The starting design was a nanobody that sat against an ABM domain-containing protein from Actinomycetota, leaning mostly on its CDR2 loop. These binding calls came from predicted structures and were not measured.

Target: MFVITRHTCPEQPEFLVNVKKMVAVLAKEPGFIEVLVGRSPDDAQTLVIVQKWDSIGNARRALNSGKNRMDVWPVMSSAQDEPTMFETLFEFKDGFGTDFESVLNQN

Starting design: QVQLQESGGGLVQAGGSLRLSCAASGSIASYAITTWYRQAPGKQREWVATMYGNWLMMYASSVEGRFTLSRDNAKNTVYLQMNSLKPEDTAVYYCNLRQRGVDYWGQGTQVTVSS

This is the structural model for those sequences.
């Protein structure tokens, strides 16, 4: 699964320092896989943070853990009001495709 | 247009509990951002708590551990559970909803905590 947040950020070097501090604490949590931080070429003040986790539950626990709040809140409090949590449906990596069963469609 | 109505305020003894509701007249997106503020007489408005969809909850240090955010999407309602209430929690509590860049405000609900 992955977590996507968009941020309008006029102070990008300071924001990226804060993102790296957040990643350092999240990377110690169960279920953390990877993070990418990107800047939009179409809107240079827009940054995106893409977090990959093994489950929605582990992502939520890590983001809401009291021990992590000093490093999570300064970054994630500026997230735009958009859909954020995504289940992975398909992944193509290292020449292999993997389909994932959707929890939202299970019956 | 979304309209918000806060409810659940009232008079309570110190150590007591109240649950505030922020009910929307229209559909609330599950990713919407809901914020509670409070304002005591003669003081500036104070941030209390923010809920980012269902994935992040943030609390002011003065209320952390005592107040809990939750939501019921079927009822288009966000809740603030307030436990272990103190006289300094006395204020008018306001709900804000941010959805697609638009802010919506309620009229507030009075909470009074007697010692």
């Amino acid at each position: 699964m992955f977590v996507i947040t968009r941020h309008t950020c006029p102070e990008q070097p300071e924001f990226l320092v804060n993102v790296k501090k957040m990643v350092a604490v999240l990377a110690k949590e169960p279920g953390f896989i990877e993070v990418l931080v990107g800047r939009s070429p179409d809107d240079a003040q827009t940054l995106v943070i893409v977090q990959k986790w093994d489950s929605i539950g582990n992502a939520r626990r890590a983001l809401n853990s009291g021990k992590n709040r000093m490093d999570v809140w300064p970054v994630m409090s500026s997230a735009q009001d958009e859909p954020t949590m995504f289940e992975t449906l398909f992944e193509f990596k290292d020449g292999f495709g993997t389909d994932f069963e959707s929890v939202l469609n299970q019956n | 247009q979304v309209q918000l109505q806060e409810s659940g305020g009232g008079l309570v003894q110190a150590g007591g509990s109240l649950r505030l509701s922020c009910a929307a007249s229209g559909s609330i997106a599950s990713y919407a951002i809901t914020t509670w503020y409070r304002q005591a007489p003669g003081k500036q408005r104070e941030w209390v708590a923010t809920m980012y969809g269902n994935w992040l909850m943030m609390y002011a240090s003065s209320v952390e551990g005592r107040f809990t955010l939750s939501r019921d999407n079927a009822k288009n309602t966000v809740y603030l559970q307030m436990n272990s209430l103190k006289p300094e929690d006395t204020a008018v509590y306001y709900c804000n909803l941010r959805q697609r860049g638009v802010d919506y405000w309620g009229q507030g609900t009075q909470v009074t905590v007697s010692s």

Residues are numbered sequentially along each chain, not by an antibody scheme. The nanobody's W55 lay among the target's T5, M76, A79, T84 and M85, while its Y52, L56 and M58 rested on the helix carrying target W73, M76 and S77. From CDR1, Y31 and I33 met the target loop around D81, as did the backbone of R100 and G101 in CDR3. Framework residue E64 formed a salt bridge with target R69.

The first step was I33R/Y52V. I33 had packed on target D81, and Y52 had leaned on target S77 and hydrogen-bonded to its backbone. The pair ranked better and was carried forward. R33 made a salt bridge with D81 and hydrogen bonds to the backbone of target S77 and A79, while V52 only grazed D81 and the CDR3 bonds to it disappeared. A positive charge beside an aspartate is a plausible reason, though neither mutation was tried alone.

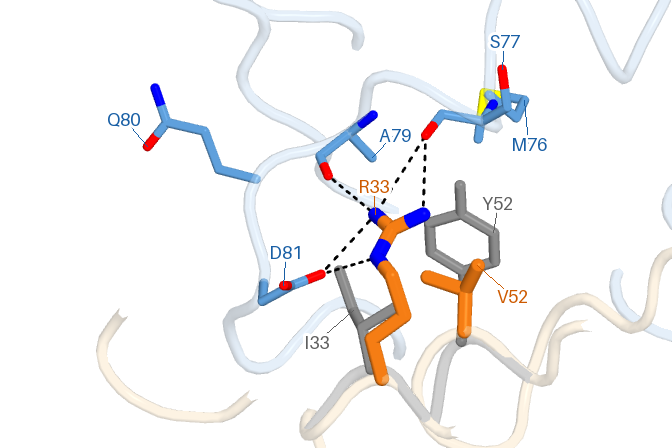
I33R/Y52V near target S77, A79 and D81, with old side chains in gray, new ones in orange and target residues in blue. These views use one predicted model apiece and draw its polar contacts as dashes; a bond that most other predictions lack is treated as absent in the text.

Next came Y31L/Y59D. Y31 had rested on the target's D81, E82 and P83, and Y59, in CDR2, had only brushed its R69 and W73. The pair was predicted to be very harmful. No reliable pose emerged, and the blame could lie with either lost ring.

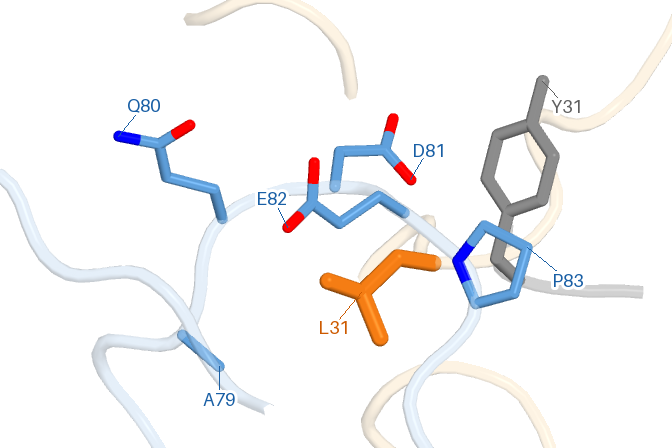
Y31L beside target D81, E82 and P83.

M58F put an aromatic ring in place of the methionine lying on target W73 and S77. It ranked far worse, with no convincing placement of the nanobody. A rigid ring may have been too bulky so close to the helix.

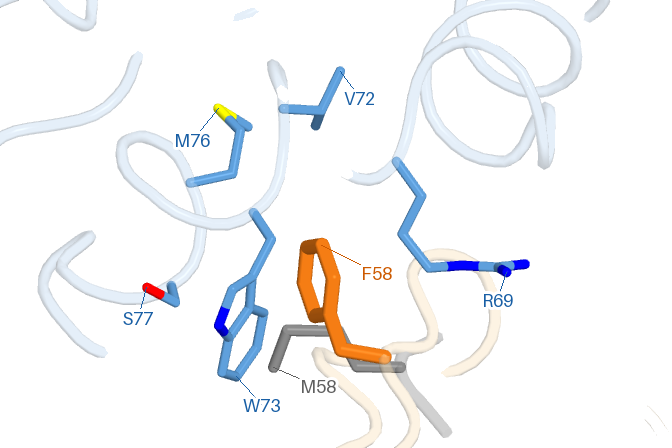
M58F near target W73 and S77.

Y31R swapped the tyrosine on target D81, E82 and P83 for a positive side chain. This was predicted to be strongly deleterious, and the binding mode became uncertain. Despite the acidic neighbors, charge apparently could not replace a flat ring lying along the loop.

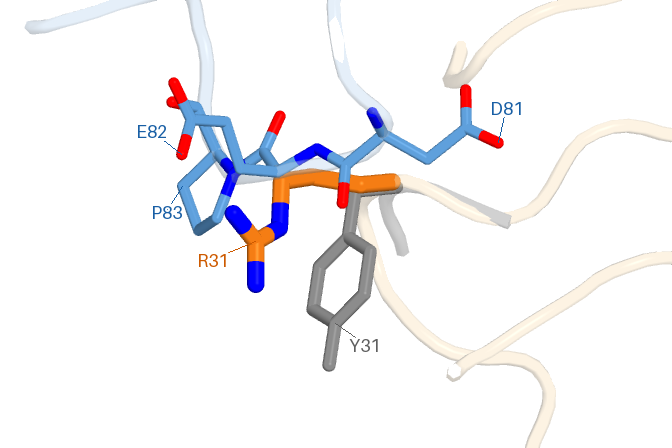
Y31R laid onto the earlier design's pose, beside target D81, E82 and P83.

W55A trimmed the tryptophan that packed on target T5, M76, A79, T84 and M85 and hydrogen-bonded to T84. The mutation was predicted to destabilize the complex severely, leaving no dependable pose. A methyl group presumably left this largely nonpolar patch unfilled.

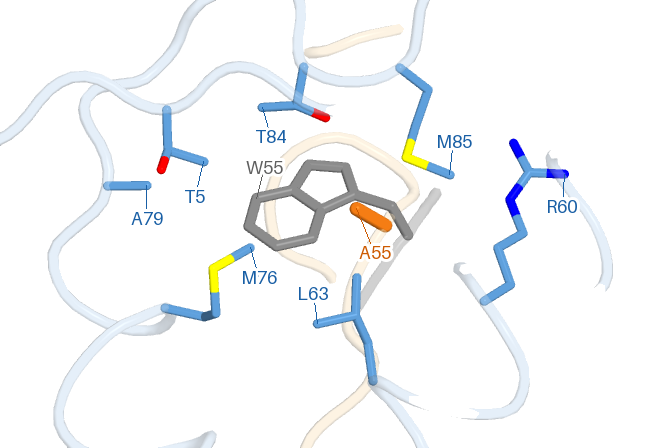
W55A among target T5, M76, A79, T84 and M85.

M58G removed the side chain resting on target W73 and S77 altogether. It ranked better and joined the best design so far. G58 hardly touched the target, but the nanobody's W47, T50 and V52 all now packed on W73. Elsewhere, Y31 lost touch with target P83, and N54 lost a hydrogen bond to target R60. The methionine had probably been in the way, and its removal let the target's tryptophan settle against the nanobody.

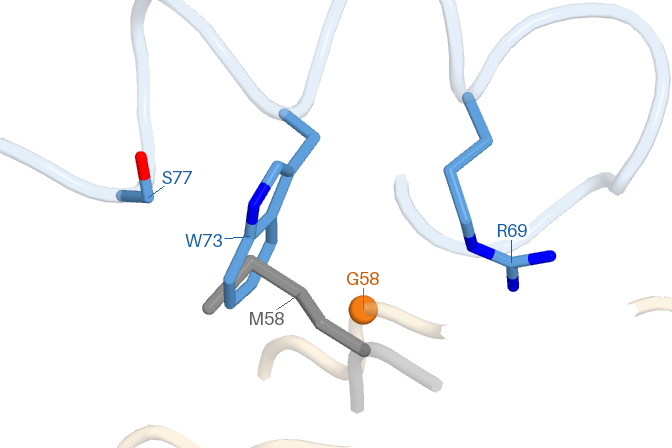
M58G near target R69, W73 and S77.

T50K replaced one of those new partners of target W73, a CDR2 threonine, with lysine. The variant ranked far worse and could not be placed with confidence. A long, charged side chain likely fitted poorly against the indole ring.

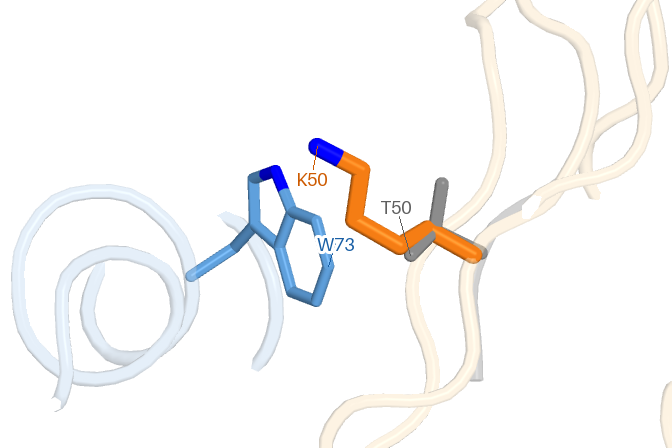
T50K beside target W73.

Y59W enlarged a ring that by now packed on target R69. It was predicted to be harmful. W59 still lay on R69 and Y31 regained target P83, but the arginine lost its hydrogen bond to the backbone of the nanobody's M57 and its packing with E64. The larger ring may have nudged R69 away from those partners.

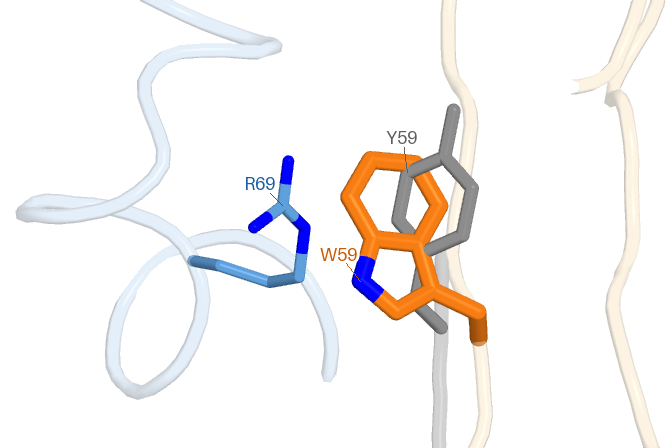
Y59W beside target R69.

The following step, Y31N/G58S, changed the tyrosine on target D81 and E82 and the glycine that skimmed target R69 and W73. Together they were predicted to be highly deleterious, and no trustworthy pose remained. Losing the ring, crowding W73 or both could have been responsible.

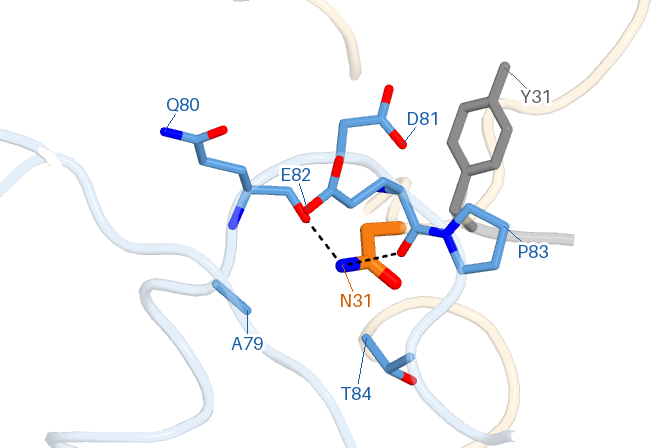
Y31N near target D81, E82 and P83.

R33N exchanged the arginine that paired with target D81 and bonded to the backbone of S77 and A79 for a shorter, neutral residue. It ranked far worse. N33 held no steady contact, and although the nanobody's R100 regained its bond to D81 and Y31 returned to target P83, these did not compensate. Asparagine seemed to lack both the reach and the charge for this spot.

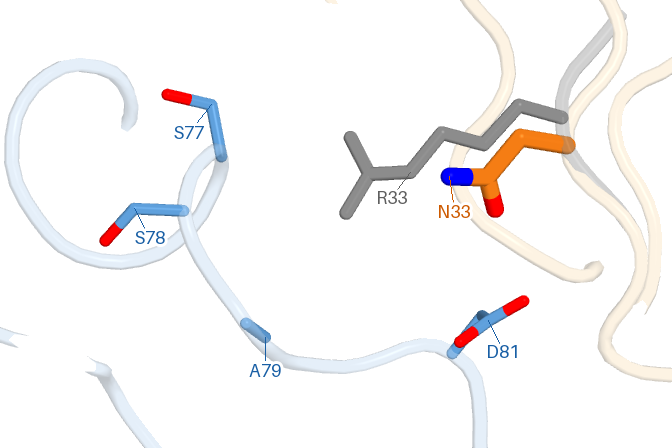
R33N near target S77, A79 and D81.

M57L altered a CDR2 residue whose backbone hydrogen-bonded to target N64 and R69. The mutation was predicted to be very harmful, with no clear pose. Leucine can make the same backbone bonds, so the contacts did not explain the result.

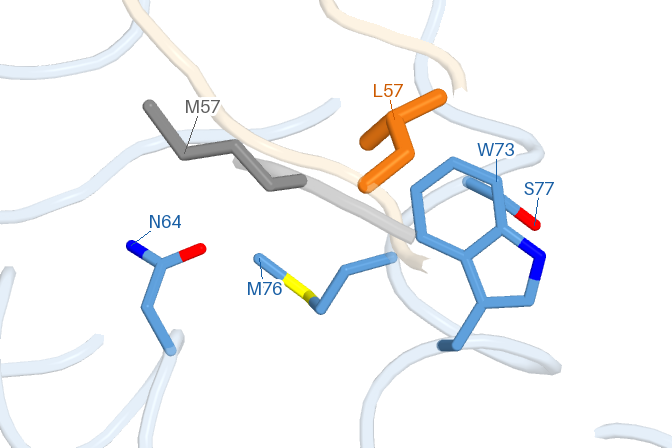
M57L laid onto the earlier design's pose, near target N64, W73 and M76.

N54S shortened another CDR2 residue that bonded through its backbone, here to target R60. It was predicted to be neutral and was not kept. S54 made the same bond, which suggested that the side chain mattered little.

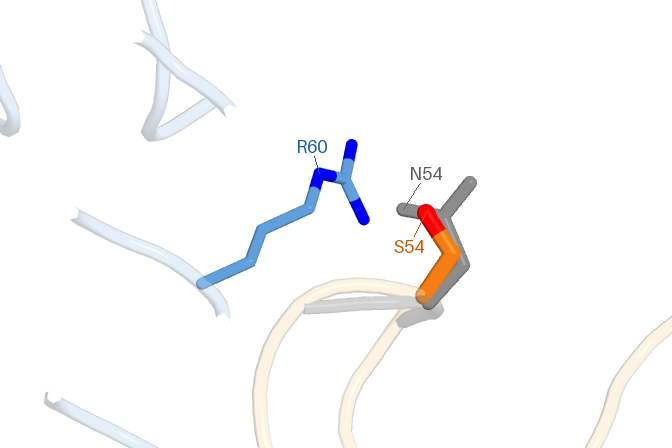
N54S beside target R60.

T50S took just a methyl group from the threonine on target W73. It was predicted to destabilize the complex greatly, and the nanobody found no settled position. With lysine also faring badly, the site appeared to need threonine's compact, branched shape.

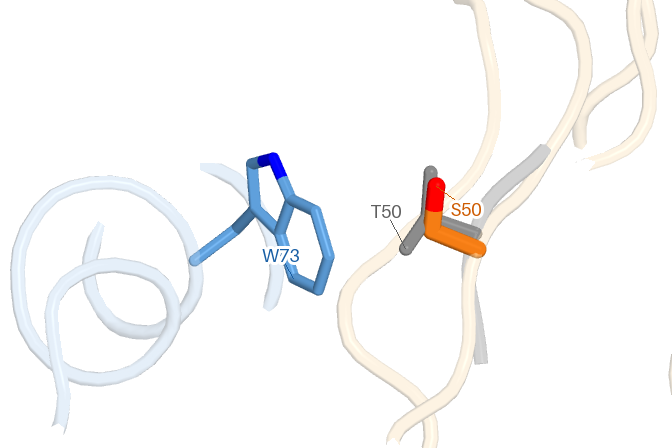
T50S laid onto the earlier design's pose, beside target W73.

T50N/Y59M changed that same threonine along with the tyrosine on target R69. The pair ranked far worse and gave no reliable pose. The result fitted the other losses at position 50, but the missing ring at 59 may also have contributed.

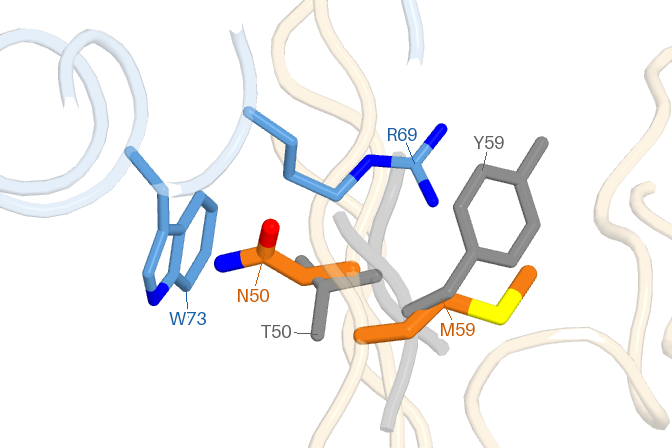
T50N/Y59M near target R69 and W73.

L56Y replaced a leucine tucked among target L63, W73 and M76. It was predicted to be strongly deleterious, leaving the pose in doubt. Tyrosine was probably too large, and its hydroxyl too polar, for that greasy niche.

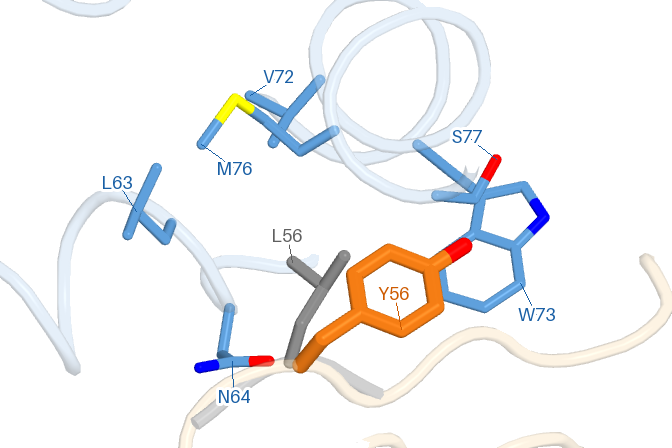
L56Y laid onto the earlier design's pose, among target L63, W73 and M76.

G58H put a ring where glycine had made only glancing contact with target R69 and W73. It ranked far worse. H58 packed on both and Y31 regained target P83, but the nanobody's W47 came off W73, and its M57 and Y59 lost their hold on R69. The new contacts seemed to displace better ones, consistent with position 58 serving best as empty space.

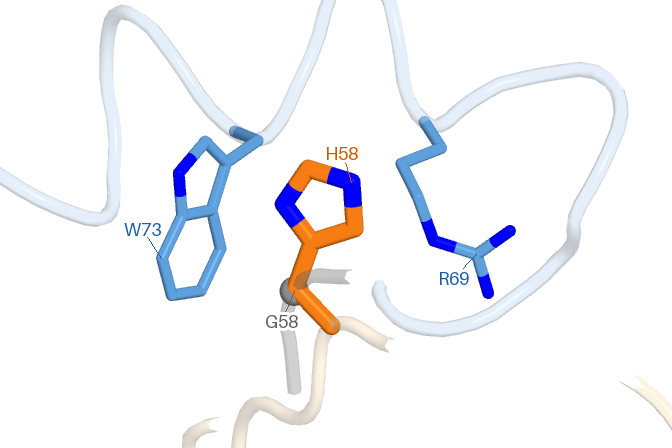
G58H beside target R69 and W73.

R33L/W55I placed aliphatic residues where the arginine had paired with target D81 and the tryptophan had covered the patch around target M76, T84 and M85. The pair was predicted to be very harmful, and no credible pose was found. Each position had already suffered from a single mutation, so both may have played a part.

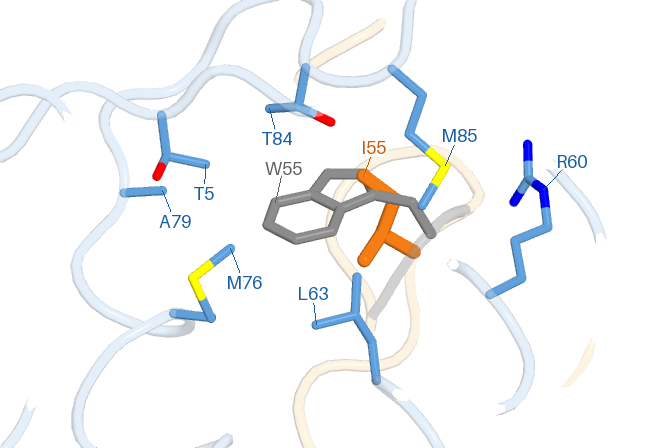
W55I laid onto the earlier design's pose, among target L63, M76, T84 and M85.

G53F added a ring at a CDR2 glycine that had no steady contact with the target. It was predicted to stabilize the complex and was kept. F53 packed on target T5, M76, A79 and T84, while W55 gave up T5 and A79 and picked up target V3 and R60. R33 lost its bond to A79, and Y31 regained target P83. The patch apparently had room for a second aromatic side chain, letting the two rings cover more of it.

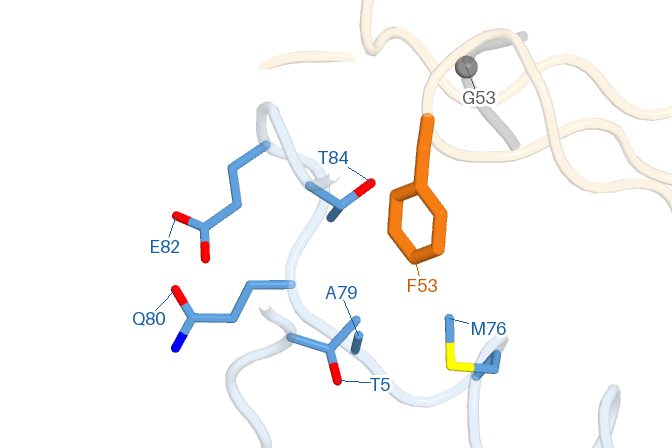
G53F among target T5, M76, A79 and T84.

The best design overall carried I33R/Y52V/G53F/M58G. It ranked far better than the start, and its interface was predicted with confidence.

Final design: QVQLQESGGGLVQAGGSLRLSCAASGSIASYARTTWYRQAPGKQREWVATMVFNWLMGYASSVEGRFTLSRDNAKNTVYLQMNSLKPEDTAVYYCNLRQRGVDYWGQGTQVTVSS

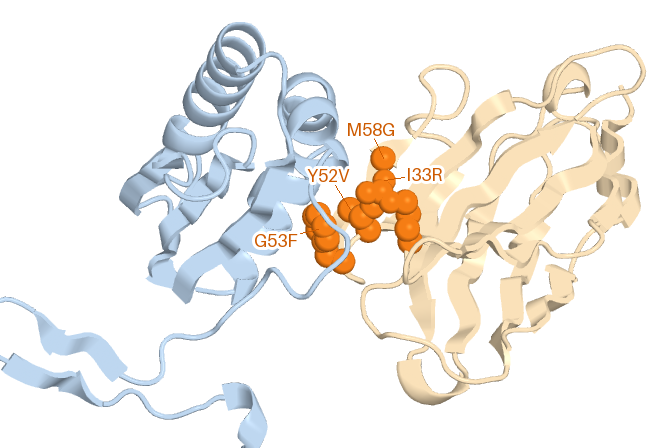
The whole final complex, with the target in pale blue, the nanobody in pale orange and side chains that differ from the start as orange spheres.

For this target, the predictions favored aromatic bulk, F53 and W55, on the patch formed by its V3, T5, M76, A79, T84 and M85, with a leucine at 56 against its L63, W73 and M76. Target W73 was best given room by glycine at 58 and lined by the nanobody's W47, T50 and V52. The acidic target loop suited an arginine at 33 reaching D81 and a tyrosine at 31 lying along D81 to P83. Target R69 was held by the nanobody's Y59, E64 and the backbone of M57, while position 54 tolerated serine.

The predictions argued against shrinking W55 or R33, enlarging L56 or Y59, and replacing Y31, T50 or M57 with the residues tried. They also disfavored a ring at 58, where the side chain seemed to cost more than its own contacts were worth.